# Fitting a helical minibinder to cysteine dioxygenase

This site on a bacterial cysteine dioxygenase poses a mixed chemical problem. Its strands and loops present hydrophobic side chains among backbone polar groups and charged residues, so a binder must cover nonpolar surface while replacing hydrogen bonds otherwise made with water.

Target sequence: MISELYCLQAGHMAHSAATRQLSIQDFIAELRKFQEPSFRRTDEILHFLESSPVSPESLAPYLTWNRQHYTRNLIDKTRLYELIAICWEAGQVSSVHNHRDQNCWMAVPIGRLQVENYKLIAQDVDHGTCELQVAETVEMNPSHPCAVDPSEPVHRVNNPREFNQRAVSLHVYSDPFDTCVVYSPEQHTCGVIKLHYTTEYGKATEPYTPR

Starting minibinder, with 70 residues and three helices: MTEDEFAKIQAEKILKHLKEDPDSLTIEEVEMYISIAESMRKRSKELEKDFEELLEELLDELEKLLKKMQ

Backbone model:
């Protein structure tokens, strides 16, 4: 059969081809081949993530850790997408947030993460009020990439302290964006914030100053 | 209820949460509350003195927390 012959002829590289990890550089090279229509639907990029796990070692230049909060590390950015590594110490959690109507694909090359999904019942962003309903929580790990459901695009990502390990998620977002809506479900509040990169292309950005 | 009365109640709730359970807040939630509080100040043409003092206290506490989280 062609698949058996392909595996045998490629030696030990082909024996890991179905599960072989790509370097982040090879992953970027393949990601850049996709055209605009592929980023307007969920299935092609999701399939790419499912078939193309990234080597954890190759991510090392992009990984930064902070004791107070998770980090956002820009790896690649084009007109069509942005690719970010997010680094989570045990016990770190994101806000409940949206993605500004963009598609979001996630993989977890290192560790495990919980994703809490929410249904948005109502919002009034101008007055900072909202109503959300908890939907489902799913676990992500190296075998389980996903796409955020466009019909329920609000979620929170968590590396629970009891996991007692670091995690790294890779995020592909269609059409780069630099704001999102953040929600507090318990307080029924929401608002727009600006997003900041901790590092860009492996280099630290200017420290965020609160005033 | 006026917009200022609604905003004052909202600010009081945020400040209460911040004082009672600051560890439950993420850095983005703190940034969200700063944005909400600044928007409240900008929308009001004429702030009552106690509401202005409430917003100053809220912003001071949020900015302190944000700095600790960085």
């Amino acid at each position: 059969m062609i698949s058996e012959l392909y595996c045998l002829q490629a030696g030990h590289m082909a024996h890991s081809a179905a599960t072989r990890q790509l370097s982040i550089q090879d992953f970027i090279a393949e990601l850049r081949k996709f055209q605009e229509p592929s980023f307007r639907r969920t299935d092609e990029i999701l399939h790419f993530l499912e078939s193309s796990p990234v080597s954890p070692e190759s991510l090392a230049p992009y990984l930064t850790w902070n004791r107070q909060h998770y980090t956002r590390n820009l790896i690649d950015k084009t007109r069509l997408y942005e690719l970010i590594a997010i680094c989570w110490e045990a016990g770190q959690v994101s806000s409940v947030h949206n993605h500004r109507d963009q598609n979001c694909w996630m993989a977890v090359p290192i560790g495990r993460l919980q994703v809490e999904n929410y249904k948005l019942i109502a919002q009034d962003v101008d007055h900072g009020t909202c109503e959300l309903q908890v939907a489902e929580t799913v676990e992500m790990n190296p075998s389980h990439p996903c796409a955020v459901d466009p019909s329920e695009p609000v979620h929170r990502v968590n590396n629970p302290r009891e996991f007692n390990q670091r995690a790294v998620s890779l995020h592909v977002y269609s059409d780069p964006f630099d704001t999102c809506v953040v929600y507090s479900p318990e307080q029924h509040t929401c608002g727009v914030i600006k997003l900041h990169y901790t590092t860009e292309y492996g280099k630290a950005t200017e420290p965020y100053t609160p005033r | 209820m006026t917009e200022d009365e609604f905003a004052k109640i909202q600010a009081e709730k945020i400040l209460k949460h911040l004082k009672e359970d600051p560890d439950s807040l993420t850095i983005e939630e703190v940034e969200m509350y700063i944005s909400i509080a600044e928007s409240m100040r900008k929308r009001s043409k004429e702030l009552e003195k106690d509401f202005e003092e409430l917003l100053e206290e809220l912003l001071d506490e949020l900015e302190k927390l944000l700095k600790k989280m960085q």

All structures and effects on binding here are computed from predicted complexes, not measured. Each variant is compared with the parent sequence, the best design up to that point. Mutations are always in the binder.

## Helix 1 and the start of helix 2

Problem: Q10 in helix 1 hydrogen-bonds to the backbone of target H127 and G128, and I27 in helix 2 rests against target H69. Could Q10N/I27V weaken the interaction?

Solution: Yes, it is predicted to weaken it, so the parent sequence stays. V27 still meets the histidine, but N10 has no lasting contact. Asparagine is one methylene shorter than glutamine and probably cannot reach the backbone, although neither mutation is tested alone.

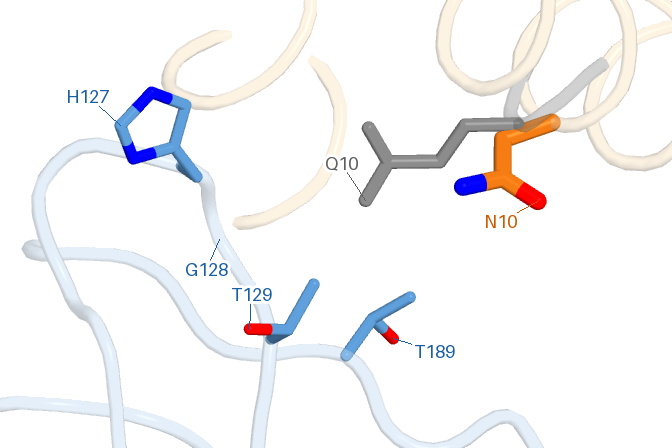
Q10N near target H127, G128, T129 and T189, with the old side chain gray, the new one orange and target residues blue. The close-ups each come from a single predicted structure, whose polar contacts are dashed; only those that persist from model to model count as bonds in the text.

Problem: The binder's loop residues L25 and E46 have no consistent target contact. Is L25I/E46K a gain-of-affinity change?

Solution: Yes, predicted affinity improves, and this variant becomes the parent sequence. Neither new residue engages the target, though binder R43 now lies against target H127. The benefit may be indirect, through loop shape or overall charge.

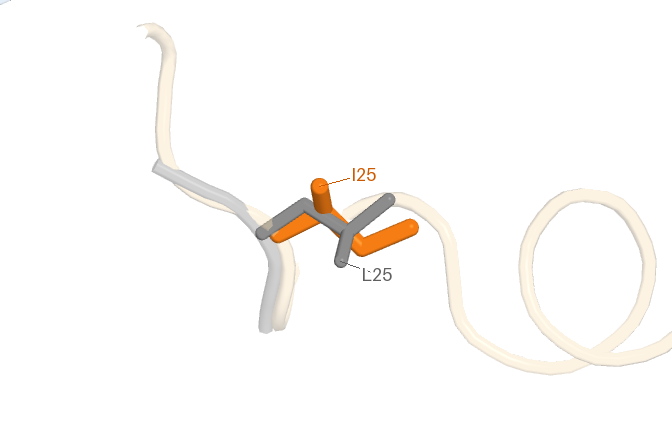
L25I, with no target residue near enough to draw.

Problem: K13 in helix 1 leans on target Q187 and hydrogen-bonds to its backbone, while I27 touches target H69. Is K13E/I27V likely to hurt the interaction?

Solution: No, the modelled interaction stays about the same, and the parent sequence is kept. Both positions lose their contacts, while binder M32 gains one with target T189. The lost contacts therefore seem dispensable, which adds to the suspicion about Q10N.

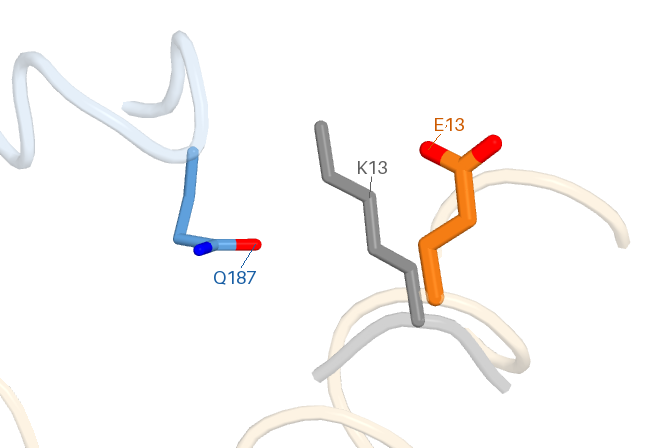
K13E beside target Q187.

## Helix 3 and the interface margins

Problem: Neither L18 in helix 1 nor L59 in helix 3 regularly touches the target. Is L18I/L59F expected to increase affinity?

Solution: Yes, an increase is expected, and both mutations are carried forward. F59 only grazes target R211, but binder F6 gains contact with target H127, and binder E28 hydrogen-bonds to target H69. Altered packing between the helices may seat the binder better.

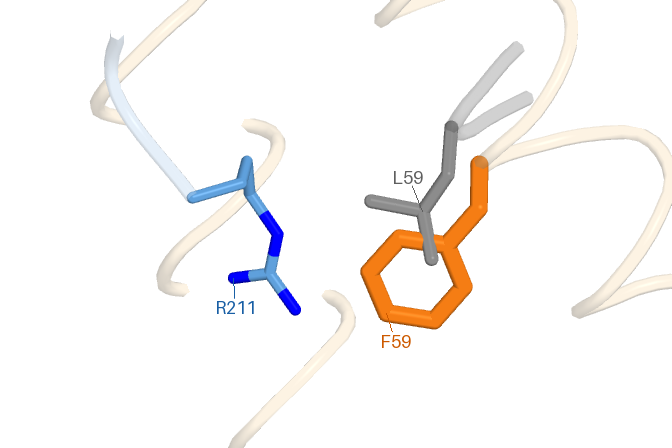
L59F beside target R211.

Problem: R41 in helix 2 and K68 in helix 3 lack stable target contacts. Can R41K/K68E be made without losing binding?

Solution: Yes, binding is predicted to hold steady, though the variant is not adopted. E68 just brushes target Q68, and K41 keeps the positive charge without finding a partner, so the interface changes little.

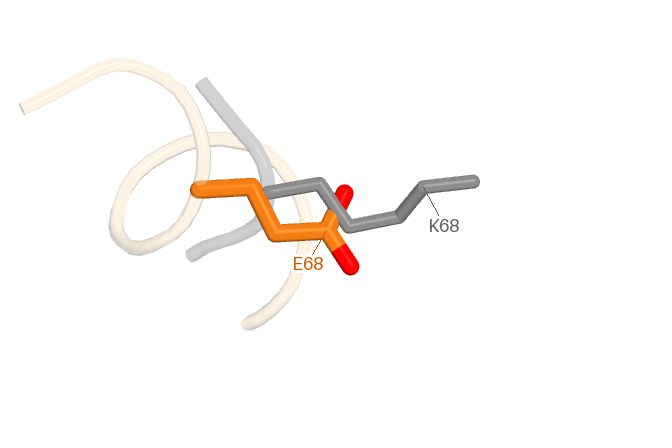
K68E, with no target residue within drawing range.

## Helix 2 and its neighbours

Problem: In helix 2, Y33 lies against target T189, and S39 hydrogen-bonds to the backbone of target D126. Could Y33T/S39R weaken the interaction?

Solution: Unlikely; it is predicted to stay similar, and the parent sequence stands. R39 forms a salt bridge with target D126, but T33 has no lasting contact, and binder K13 lets go of target Q187. Gains and losses may cancel.

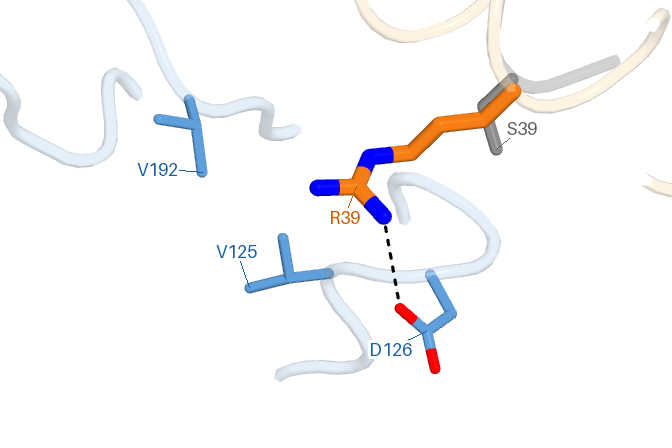
S39R near target V125, D126 and V192.

Problem: Binder E28 hydrogen-bonds to target H69 and Y70 and nestles against target S95, V182 and I193. Further along helix 2, E38 touches target R211 and forms a salt bridge with it. Is E28L/E38D a gain-of-affinity change?

Solution: No, it reduces predicted affinity and is dropped. D38 keeps the salt bridge, whereas L28 retains only target S95 and I193. Leucine's side chain cannot accept hydrogen bonds, a likely cost in this partly polar niche, though the shorter D38 may also contribute.

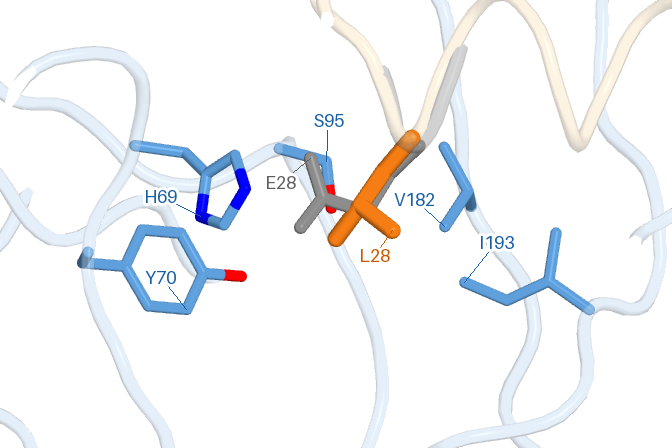
E28L among target H69, Y70, S95, V182 and I193.

Problem: In helix 2, E31 contacts target I193 and P210, while R43 touches target H127 and hydrogen-bonds to the backbone of target D126. Is E31A/R43K likely to hurt the interaction?

Solution: No, the computed interaction is about the same, and the parent sequence remains. A31 keeps both neighbours and adds target Y208, and K43 preserves the backbone bond. Binder E28 loses target H69 and S95, but the added nonpolar contact may compensate.

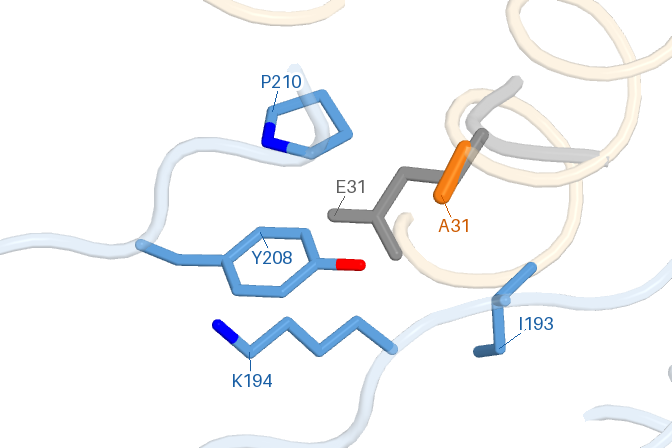
E31A near target I193, K194, Y208 and P210.

Problem: In neighbouring helix 3, E61 and K68 have no regular target partners. Is E61L/K68E expected to increase affinity?

Solution: Yes, a large increase is expected, and this variant becomes the parent sequence. L61 has no stable target contact and E68 merely skims target Q68, so their own contacts do not explain the gain. Elsewhere, binder Y33, S35 and M40 gain contacts with target Q187, G191 and H127 respectively, while some others lapse. Leucine may stabilize the helical bundle. K68E brings no gain alongside R41K, which points toward E61L or the combination.

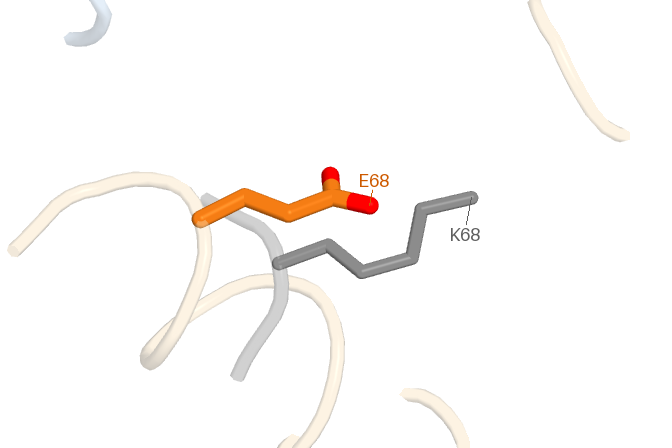
K68E, with the old binder laid onto the new pose and no target residue close enough to show.

Problem: Binder E31 now rests on target I193 and hydrogen-bonds to target Y208, while binder Y33 hydrogen-bonds to target Q187. Can E31D/Y33I be made without losing binding?

Solution: No, predicted binding drops sharply, and the variant is discarded. It cannot be placed reliably on the target, so contacts offer no explanation. Both positions tolerate other replacements in an earlier parent sequence. Perhaps aspartate, a poor helix former, disturbs helix 2 or holds its charge too near nonpolar surface.

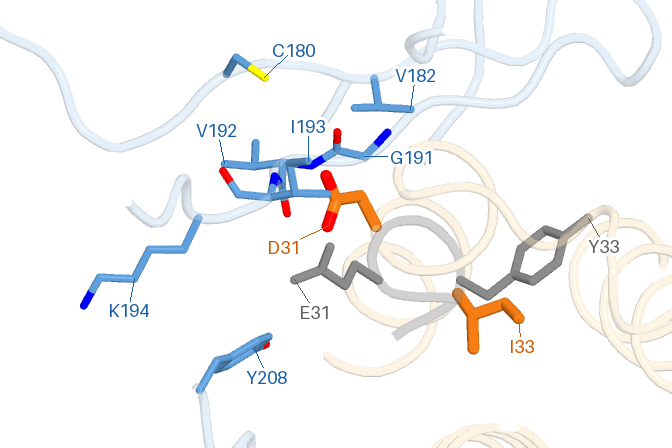
E31D/Y33I laid onto the earlier design's pose, near target residues including V182, I193 and Y208.

Problem: Binder Y33 hydrogen-bonds to target Q187, and binder S39 to the backbone of target D126. Could Y33D/S39H weaken the interaction?

Solution: Unlikely; the prediction is similar, so the parent sequence is retained. D33 loses its contact, while H39 keeps the backbone bond and leans on target D126. Binder E28 also loses its bond to target Y70. Both mutated positions appear to accept varied chemistry.

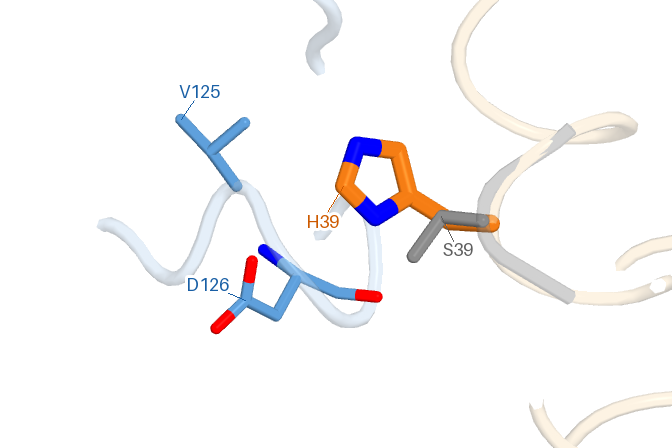
S39H beside target V125 and D126.

Problem: In helix 2, E28 hydrogen-bonds to target H69 and Y70 and touches target S95, while I36 covers target T189 and C190. Is E28M/I36L a gain-of-affinity change?

Solution: No, predicted affinity falls steeply, and the parent sequence stays. M28 touches target S95 and I193 without hydrogen bonding, and L36 keeps only target T189. Losing either glutamate bond seems tolerable, but both variants that remove the pair fare worse. The changed shape at position 36 may add to the loss.

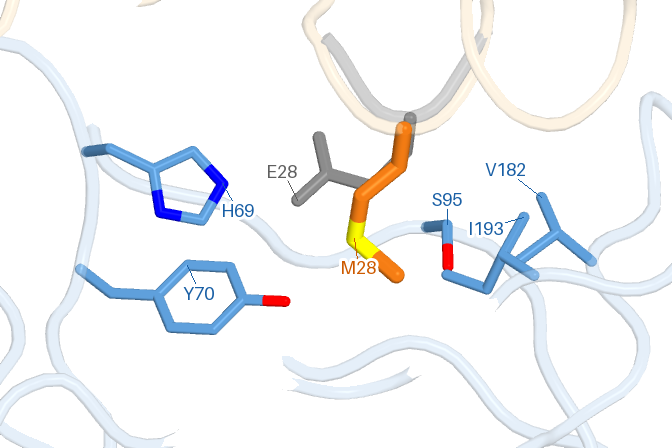
E28M among target H69, Y70, S95, V182 and I193.

## The target's strand and C-terminal tail

Problem: S35 in helix 2 fits against target G191 and V192, hydrogen-bonding to the latter's backbone. L62 in helix 3 rests on target P210. Is S35T/L62V likely to hurt the interaction?

Solution: Yes, it is predicted to hurt it badly, and neither mutation is kept. T35 preserves the hydrogen bond but loses the close fit, and V62 no longer holds the proline. Threonine's extra methyl may crowd the strand, while valine is shorter than leucine and less suited to helices. Their shares cannot be separated.

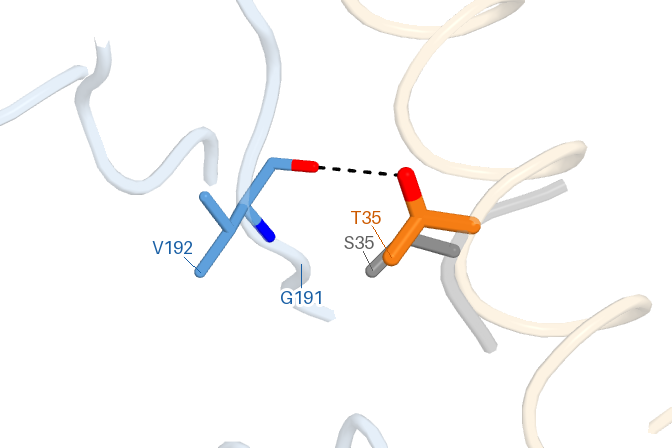
S35T beside target G191 and V192.

Problem: In helix 3, F59 now lies against target P210 and R211, and L62 against the same proline. Is F59W/L62M expected to increase affinity?

Solution: No; little change is expected, and the parent sequence stands. W59 keeps both contacts, M62 only grazes the proline, and binder D60 and E63 lose salt bridges to target R211. The larger ring may compensate, or those bridges may contribute little.

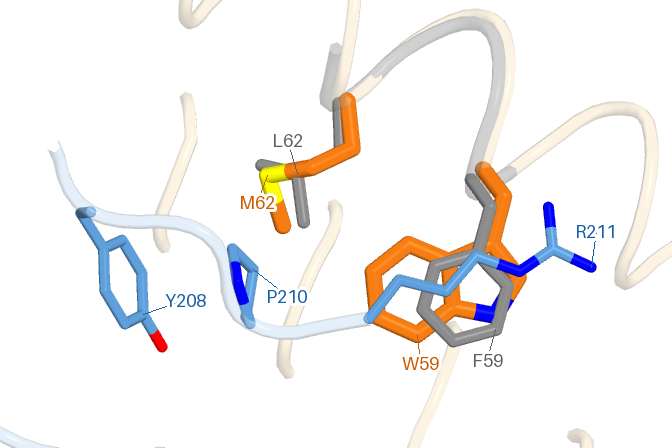
F59W/L62M near target Y208, P210 and R211.

## The polar rim

Problem: E3 in helix 1 touches and hydrogen-bonds to target H127, and Y33 in helix 2 hydrogen-bonds to target Q187. Can E3D/Y33K be made without losing binding?

Solution: Yes, modelled binding holds steady, and the parent sequence is unchanged. D3 and K33 each retain the hydrogen bond, suggesting that neither glutamate's length nor tyrosine's ring is essential here.

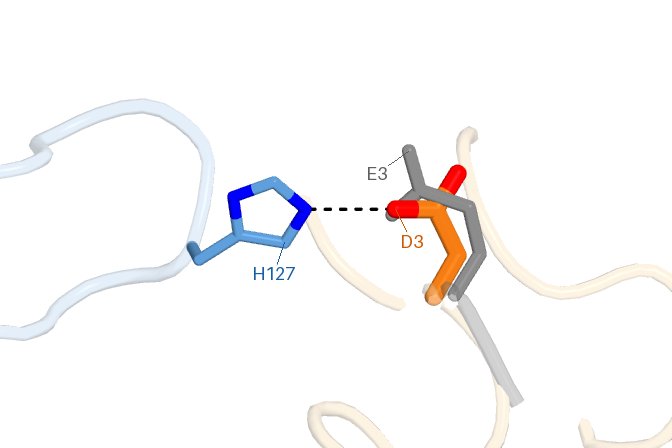
E3D beside target H127.

## The whole interface

The best design carries L18I/L25I/E46K/L59F/E61L/K68E and is predicted to bind far better than the start. None of these positions has a stable target contact in the starting design.

Final sequence: MTEDEFAKIQAEKILKHIKEDPDSITIEEVEMYISIAESMRKRSKKLEKDFEELLEELFDLLEKLLKEMQ

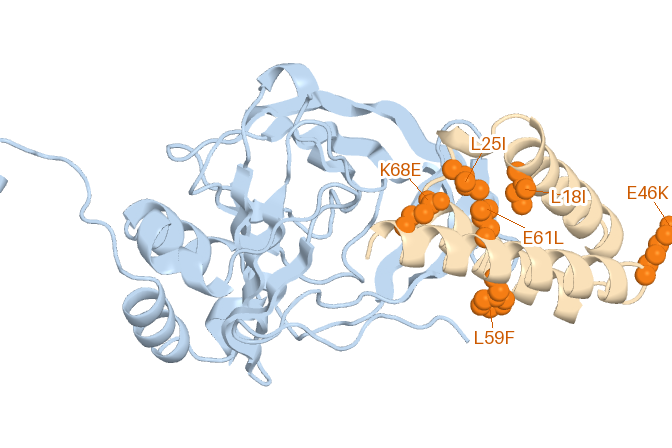
The final complex, with the target pale blue, the binder pale orange and side chains that differ from the start as orange spheres.

The predictions favor a binder centred on helix 2, with glutamate at 28 for target H69 and Y70, hydrophobic M32 and I36 over target T189 and C190, and a small serine at 35 against target G191 and V192. Helix 1 supplies Q10, long enough to reach the backbone of target H127 and G128. Helix 3 sets bulky nonpolar F59, L62 and L66 around target P210, with acidic residues near target R211.

Binder positions 3, 13, 33, 39 and 43 appear more forgiving. Because the mutations come in pairs, individual preferences remain inferences. The predictions favor tuning positions outside the main contacts, and avoiding nonpolar replacements at 28, shortening at 10, and the combinations E31D/Y33I and S35T/L62V.